# Designing a minibinder against a Mucorales cupin protein

The binder covers a surface made of a strand near the target's C-terminus, a neighboring loop rich in proline and aromatic residues, and a small patch beside them. The target is a Cupin 2 conserved barrel domain-containing protein from Mucorales, possibly just one domain of it, and the binder has 86 residues.

Target: MISSTSSVSSSVSKATSTADQYTPIPHFPACLGGEWKNIIKTPYLKTTMKFRAGTSLPPHHFPTMSRITVLSGSMQIDDLQTSQAYILSQSEDCVIPALLVHEIQFLENVEFEFELNSKDMIIYWDFEER

Starting binder: MDPVALKALEVAEEIAREQGLEIASVEEGEGELAGKRYRLWTYRFKGAPRAVLRAYYYADENMLVINFEHTLDSGKKDIIWRPLYL

Predicted starting complex, target first:
């Protein structure tokens, strides 16, 4: 049987996605740092974020339910209404109820998925200026 | 006829209504963050000199980023951050 598969295939256009690279979260309040990528907004918002160890997010809440799933590293979520703390490590997740005021401490360099039960991301910050 | 400016106004009016405020003025500008250019609309509100809304538009991503800040008499800041892909 004579068969050779050295043919040059038709051009297969394969787009290289630049959305796969982290970029700074734009105009994030209080110079909190943080980077995000792969923002999806249908059927609801989902994005991947990373923050450096030793940084934090001050008290805040969302208008709808959200979920955090840790991909690497670790973080602590402080429920400021019950004073309970939740430490999440790789592969663990947590559901944050709508309107729950919470604070986040990044214990290690962390990468996590963030989902919000909304078409748009919106954050209400609850910190006070002295 | 600028559809991005109309969207920025729509969101600004939505937040103003939510906050019990009325838009007094808008100022258009531009800037740059992390090497990316943006167009900017700055909204101010009647009777609330310490309330401001900034809408940043990034054409490359077709994204509008909204920052609303209102500093209350107590010193507390009500801050809303909302990115929108158009």
């Amino acid at each position: 049987m004579i068969s050779s598969t050295s043919s040059v295939s038709s051009s297969v256009s394969k787009a290289t996605s630049t959305a796969d690279q982290y970029t700074p979260i734009p105009h994030f309040p209080a110079c909190l740092g943080g980077e995000w990528k792969n923002i999806i907004k249908t059927p609801y918002l989902k994005t991947t974020m990373k923050f450096r160890a030793g940084t934090s997010l001050p008290p805040h809440h969302f208008p709808t339910m959200s979920r955090i799933t840790v991909l690497s590293g670790s973080m602590q979520i402080d429920d400021l209404q019950t004073s309970q703390a939740y430490i999440l490590s790789q592969s663990e997740d947590c559901v944050i109820p709508a309107l729950l005021v919470h604070e986040i401490q990044f214990l290690e360099n962390v990468e996590f998925e963030f989902e919000l039960n909304s078409k748009d991301m919106i954050i209400y910050w609850d910190f006070e200026e002295r | 006829m600028d559809p991005v400016a109309l969207k920025a106004l729509e969101v600004a009016e939505e937040i103003a209504r939510e906050q019990g405020l009325e838009i007094a003025s808008v100022e258009e500008g531009e800037g740059e963050l992390a090497g990316k250019r943006y167009r900017l609309w700055t909204y101010r509100f009647k009777g609330a000199p310490r309330a401001v809304l900034r809408a940043y538009y990034y054409a490359d991503e077709n994204m509008l980023v909204i920052n609303f800040e209102h500093t209350l008499d107590s010193g507390k800041k009500d801050i809303i951050w909302r990115p929108l892909y158009l």

All structures and outcomes here reflect a computer's prediction of the interface, not laboratory measurement.

At the start, the binder's fifth strand pairs with the target strand running from M121 to E128, while its other strands gather around target P26 and H27. Each trial makes one or more substitutions in the incumbent, the best binder so far, and is judged against it.

## The paired strands and their surroundings

Q: Binder R82, on strand 5, forms a salt bridge with target D120 and lies against I122. Is predicted binding gained or reduced with R82→K?

A: Greatly reduced. The variant cannot be placed on the target with confidence, so the starting design stays. Lysine keeps the charge, which suggests that arginine's reach or its flat, hydrogen-bonding tip matters.

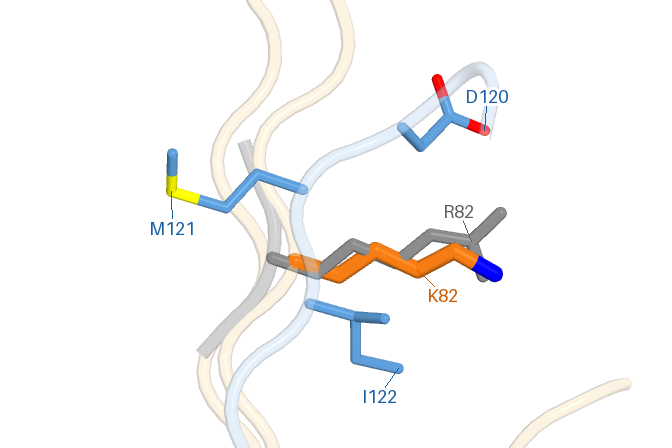
R82→K, laid onto the earlier pose near target D120, M121 and I122, with the old side chain gray, the new one orange and target residues blue. The close-ups each come from a single predicted structure, whose polar contacts are dashed; a bond that most other predictions lack is treated as absent in the text.

Q: On strand 5, binder D78 has no lasting contact, while I79 pairs its backbone with target W125 and touches W125 and F127. Could D78→P/I79→Y boost predicted binding?

A: Yes, greatly, and this becomes the incumbent. Y79 keeps the old contacts and also reaches target P29, while P78 grazes W125. Binder K77 trades its salt bridge to target E129 for backbone pairing with F127, and binder R50 bridges to E129 instead. The larger ring may fill the aromatic patch better and proline may steady the strand, but their contributions cannot be separated.

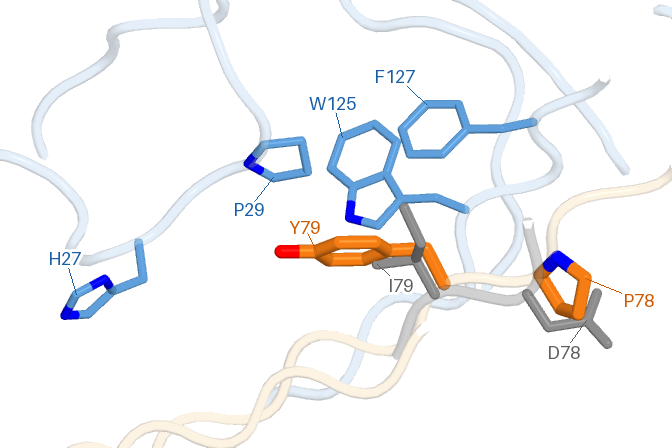
I79→Y and D78→P with target H27, P29, W125 and F127.

Q: Binder E18, on the helix, hydrogen-bonds to target Y124. Binder K77 pairs with target F127 and lies along F127, E128 and E129. Is E18→R/K77→N likely to be harmful to binding?

A: Yes, likely very harmful, and no reliable pose emerges. Reversing the helix residue's charge may spoil its hydrogen bond, and asparagine offers the acidic target residues neither lysine's length nor its charge. Either could be responsible.

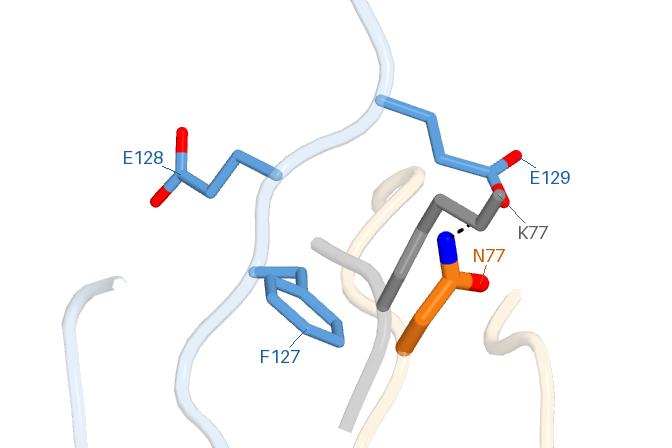
K77→N with target F127, E128 and E129.

Q: Binder G75, in the loop before strand 5, makes a backbone hydrogen bond with target E129, and R82 rests on target I122. If we make G75→R/R82→L, do we lose predicted affinity?

A: Yes, it falls sharply. L82 still meets I122, but R75 only skims target E128 and E129, and the backbone bonds from binder positions 75 and 77 disappear. Losing glycine's flexibility may unzip this end, while leucine offers nothing polar to nearby target D120.

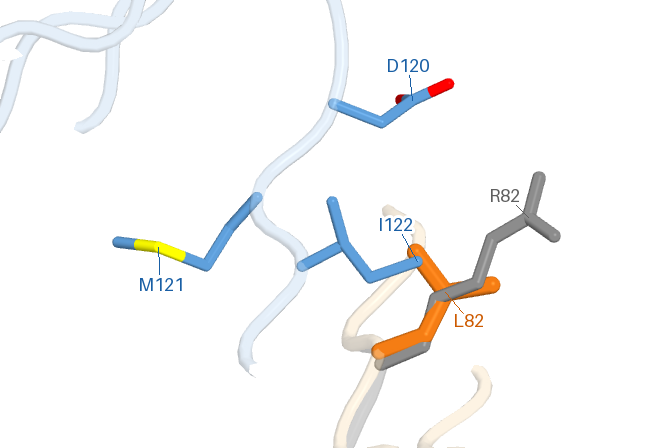
R82→L with target D120, M121 and I122.

Q: On strand 5, binder P78 grazes target W125, and L84 sits against target D120. Is predicted binding gained or reduced with P78→F/L84→I?

A: Greatly reduced. F78 reaches target Y124, but I84 leaves D120 and merely brushes K41, and binder K77 loses touch with target E128. The new aromatic contact may not repay the loss of proline's rigidity or leucine's fit.

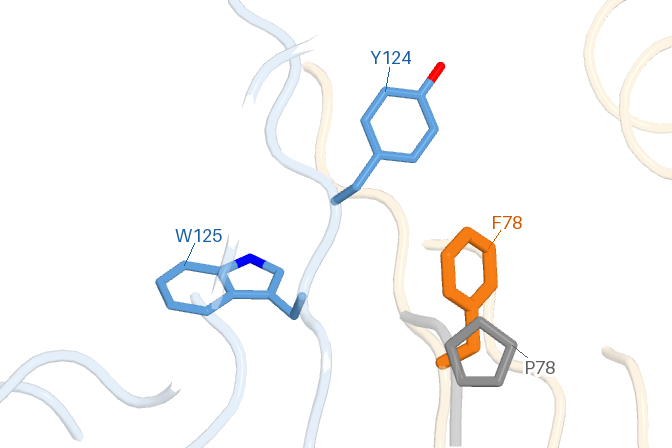
P78→F with target Y124 and W125.

Q: Binder P83, on strand 5, nestles against target W36 and M121. Could P83→V boost predicted binding?

A: Yes, it likely does, and it joins D78→P/I79→Y in the incumbent. V83 stays against W36 and adds a backbone hydrogen bond with M121, although binder I80 slips off target I122. Valine has the backbone NH that proline lacks, which probably lets the strand pairing extend.

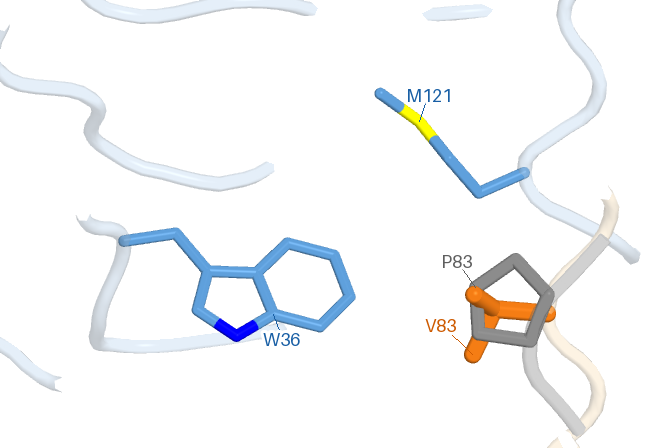
P83→V with target W36 and M121.

## Binder loops and the contact with target D120

Q: Binder K46 sits in a loop with no persistent target contact. Is K46→R likely to be harmful to binding?

A: No, likely neutral, and the incumbent stays. Arginine finds no steady partner either, as might be expected of a like-for-like swap away from the interface.

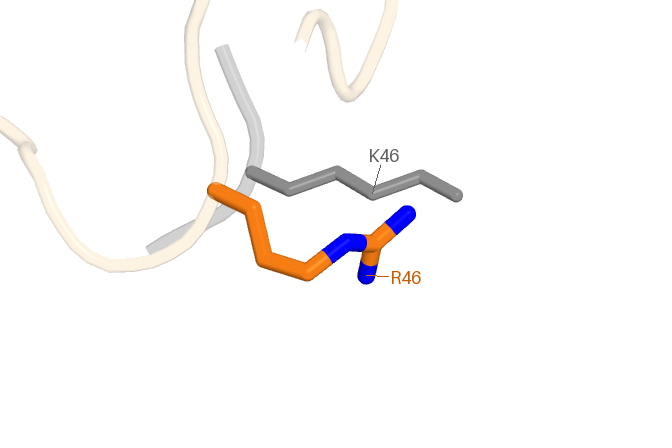
K46→R, with no target residue near enough to draw.

Q: In the current incumbent, binder R82 bridges to target D120 and touches I122. If we make R82→Q, do we lose predicted affinity?

A: Yes, it falls. Q82 keeps the I122 contact but replaces the salt bridge with a neutral hydrogen bond. Since lysine also fares badly here, the position seems to favor arginine's combination of charge and shape.

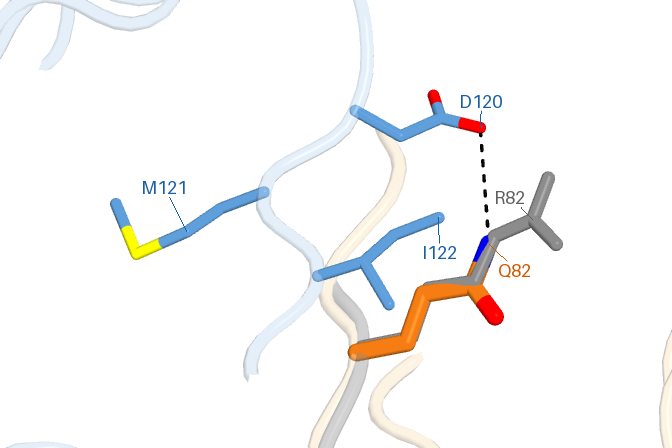
R82→Q with target D120, M121 and I122.

Q: Binder A34 lies in a loop and makes no regular contact with the target. Is predicted binding gained or reduced with A34→S?

A: Neither; it is about the same, and the substitution is not kept. Serine also stays clear of the target, so its hydroxyl presumably has nothing to add.

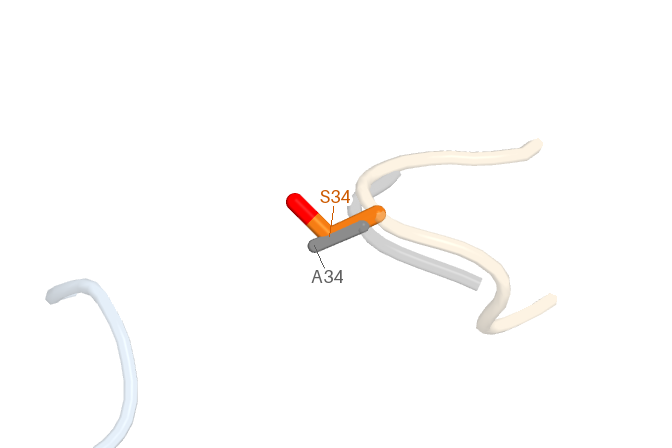
A34→S, with no target residue near enough to draw.

## Around target H27 and along strand 5

Q: Binder Y56, on strand 3, touches target H27. Binder W81 sits among target I25, F28, W36, M121 and I123, hydrogen-bonding to the backbones of P26 and I123. Could Y56→F/W81→Y boost predicted binding?

A: No, it likely stays level, and the incumbent stands. F56 still meets H27, and Y81 keeps both hydrogen bonds and all the packing except that with W36. Binder V83 now touches target M121. Both replacements are aromatic and appear to do much the same job.

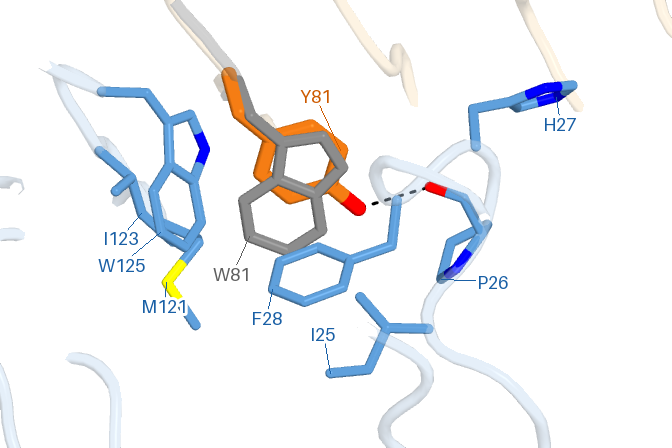
W81→Y with target I25, P26, H27, F28, M121, I123 and W125.

Q: Binder L33, on strand 1, leans on target H27, and R50, in a loop, only grazes target E129. Is L33→I/R50→P likely to be harmful to binding?

A: Yes, likely harmful. I33 scarcely reaches H27, P50 has no steady contact, and binder K77 loses its backbone bond to target F127. Isoleucine's different branching may loosen one site, or proline may reshape the loop near the other.

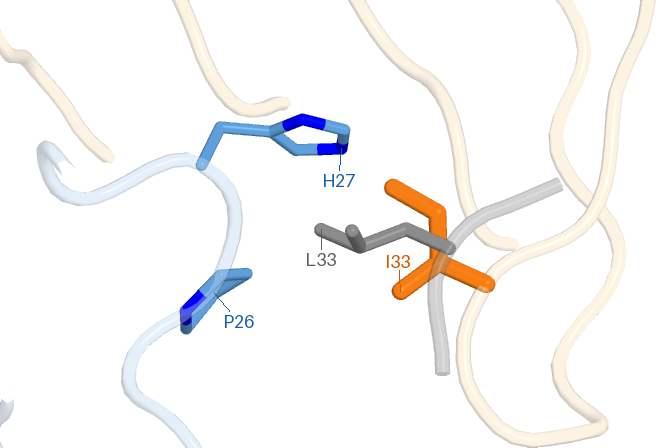
L33→I with target P26 and H27.

Q: Binder Y56 rests on target H27, and L84 on target D120. If we make Y56→N/L84→Q, do we lose predicted affinity?

A: Yes, it falls. Both new residues keep their partners, and binder M63 gains contact with target P26, so the contacts do not explain the drop. One or both positions may prefer a less polar side chain.

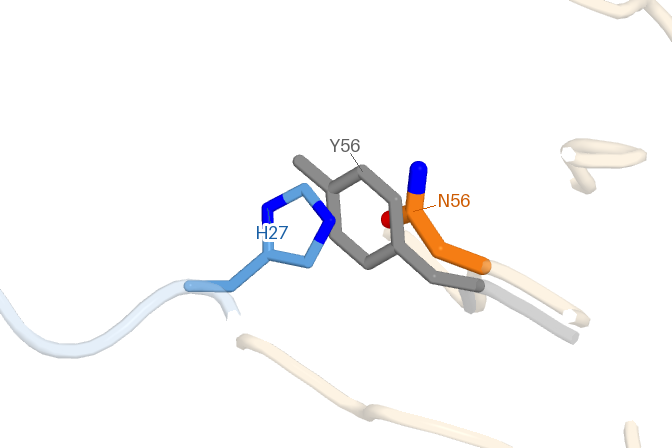
Y56→N with target H27.

Q: Binder P78 makes only glancing contact with target W125. Is predicted binding gained or reduced with P78→R?

A: Reduced. R78 touches W125 just as lightly, but its neighbors shift. Binder G75 loses its backbone bond to target E129, and K77 gives up packing with F127 and E128 while bridging to E129. As with the phenylalanine variant, this suggests that proline helps by shaping the backbone.

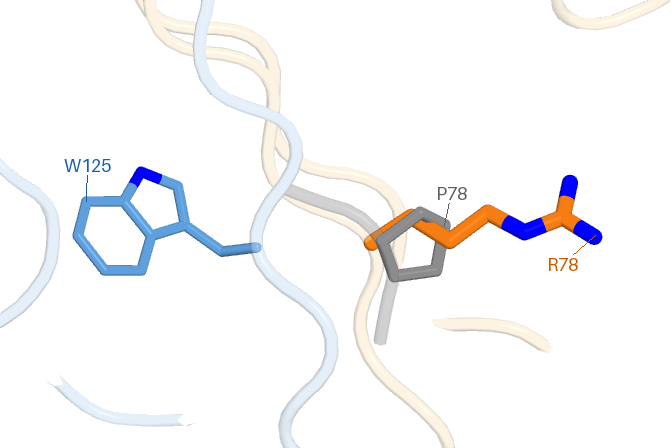
P78→R with target W125.

Q: Binder V65, on strand 4, fits against target P26 and H27, and G75 pairs with target E129. Could V65→H/G75→H boost predicted binding?

A: No, it likely reduces binding greatly, leaving no dependable pose. A bulky, polar histidine may crowd the target loop at binder position 65 or restrict the backbone at 75; this trial cannot tell which.

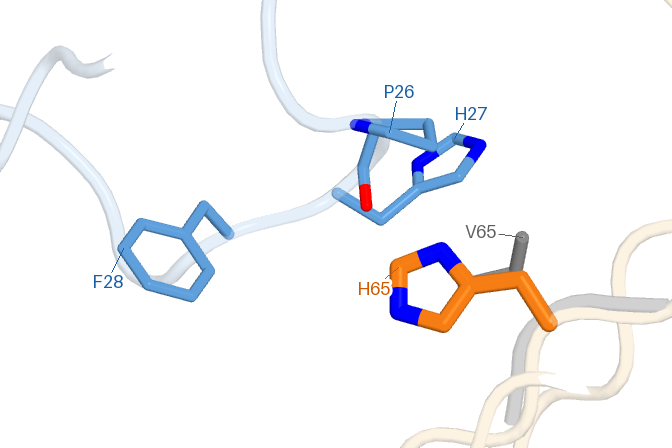
V65→H, laid onto the earlier pose, with target P26, H27 and F28.

Q: Binder K77 pairs its backbone with target F127 and stretches along F127, E128 and E129. Is K77→Y likely to be harmful to binding?

A: Yes, likely harmful. Y77 keeps both the backbone bond and the packing with F127, but leaves the glutamates. A flexible, positive side chain probably suits this acidic stretch better than a neutral ring.

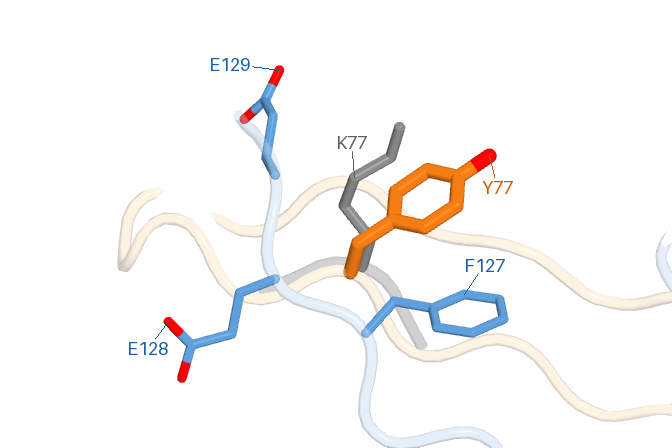
K77→Y with target F127, E128 and E129.

Q: Binder V65 touches target P26 and H27. Binder Y85, at the end of strand 5, lies on target I39 and K41, and its backbone hydrogen-bonds to K41. If we make V65→I/Y85→Q, do we lose predicted affinity?

A: No, it is about level, and the incumbent stays. I65 keeps valine's contacts, and Q85 holds K41 but loses I39. Binder L33 gains contact with target P26, and binder W81 a hydrogen bond to the H27 backbone. Both substitutions may be tolerated, or small gains and losses may cancel.

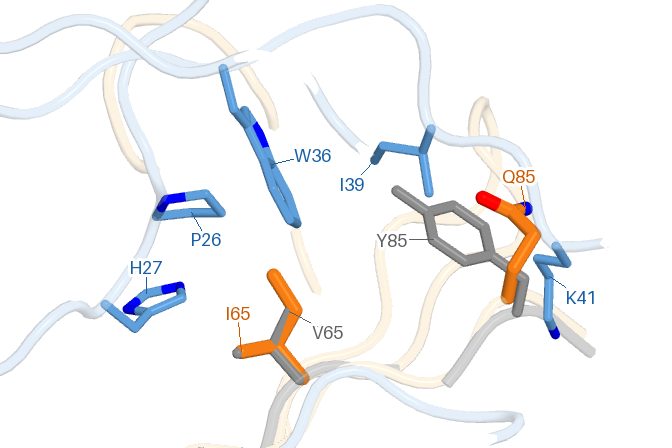
Y85→Q and V65→I with target P26, H27, W36, I39 and K41.

Q: Binder Y56 lies against target H27. Is predicted binding gained or reduced with Y56→L?

A: Neither; it is essentially unchanged, and tyrosine stays. L56 still touches H27. Binder N67 loses its hydrogen bond to the H27 backbone, while binder M63 gains contact with target P26. Hydrophobic bulk seems sufficient here, even without a ring.

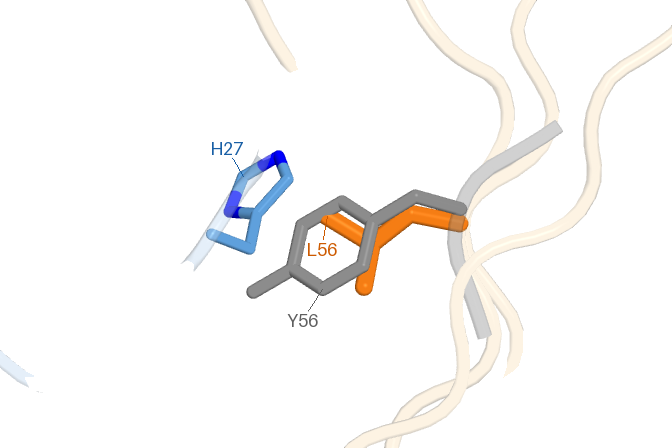
Y56→L with target H27.

Q: Binder G75 pairs with target E129, and W81 fills the hydrophobic pocket between the target's loop and strand. Could G75→H/W81→D boost predicted binding?

A: No, it likely reduces binding greatly, and the variant has no credible placement. Aspartate would put a small, charged group among nonpolar residues. However, G75→H also appeared in another poorly predicted variant, so W81→D cannot take all the blame.

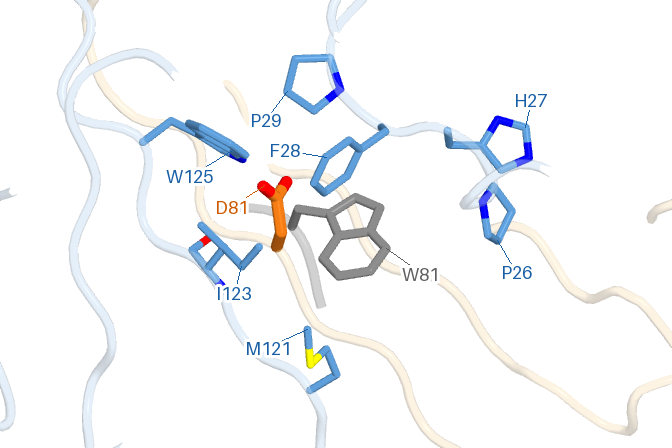
W81→D, laid onto the earlier pose, with target P26, H27, F28, P29, M121, I123 and W125.

Q: Binder G75 and K77 pair with target E129 and F127 respectively, and K77 also touches E128 and E129. Is G75→D/K77→F likely to be harmful to binding?

A: Yes, likely harmful. Neither new residue keeps a steady contact. Adding a negative charge and removing a positive one beside the target's glutamates probably helps this end peel away.

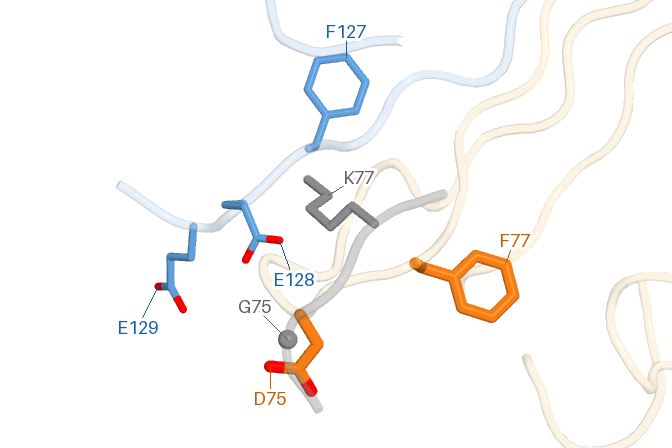
K77→F and G75→D with target F127, E128 and E129.

## The resulting complex

The best design carries D78→P/I79→Y/P83→V. It is predicted to bind far better than the start, with a confidently modelled interface.

Final binder: MDPVALKALEVAEEIAREQGLEIASVEEGEGELAGKRYRLWTYRFKGAPRAVLRAYYYADENMLVINFEHTLDSGKKPYIWRVLYL

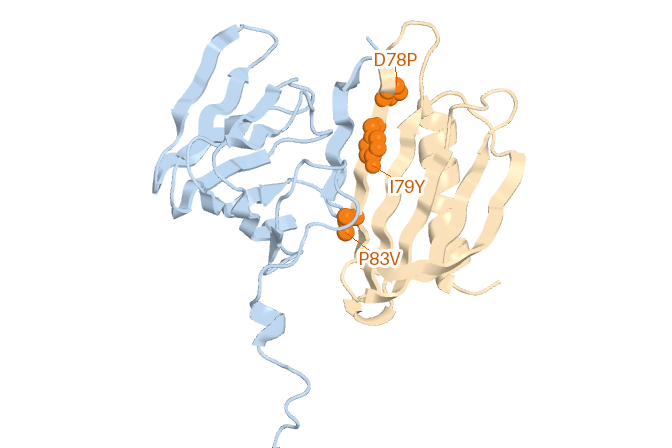
The whole final complex, with the target pale blue, the binder pale orange and side chains that differ from the start as orange spheres.

## What this target wants from a binder

The predictions favor extended backbone pairing, with binder positions 75, 77, 79, 81 and 83 bonded to target E129, F127, W125, I123 and M121. Valine suits 83, apparently because it can donate a backbone hydrogen bond. Proline is favored at 78, where it leaves the pairing intact.

Aromatic side chains suit the hydrophobic center: tyrosine at binder 79 against target P29, W125 and F127, and tryptophan, or possibly tyrosine, at 81. On the acidic flanks, the predictions favor arginine at binder 82 for target D120, and lysine at 77 for target E128 and E129. Around target P26 and H27, they favor leucine at binder 33, a sizeable hydrophobic residue at 56, and valine or isoleucine at 65.

Avoid replacing binder R82, even with lysine, or putting an aromatic ring at 77. Replacing G75, reversing the charge at 18, changing L84, and putting polar or charged residues at 56, 65 or 81 also look risky, though each was tried only alongside another substitution. Conservative changes at binder loop positions 34 and 46 make little predicted difference.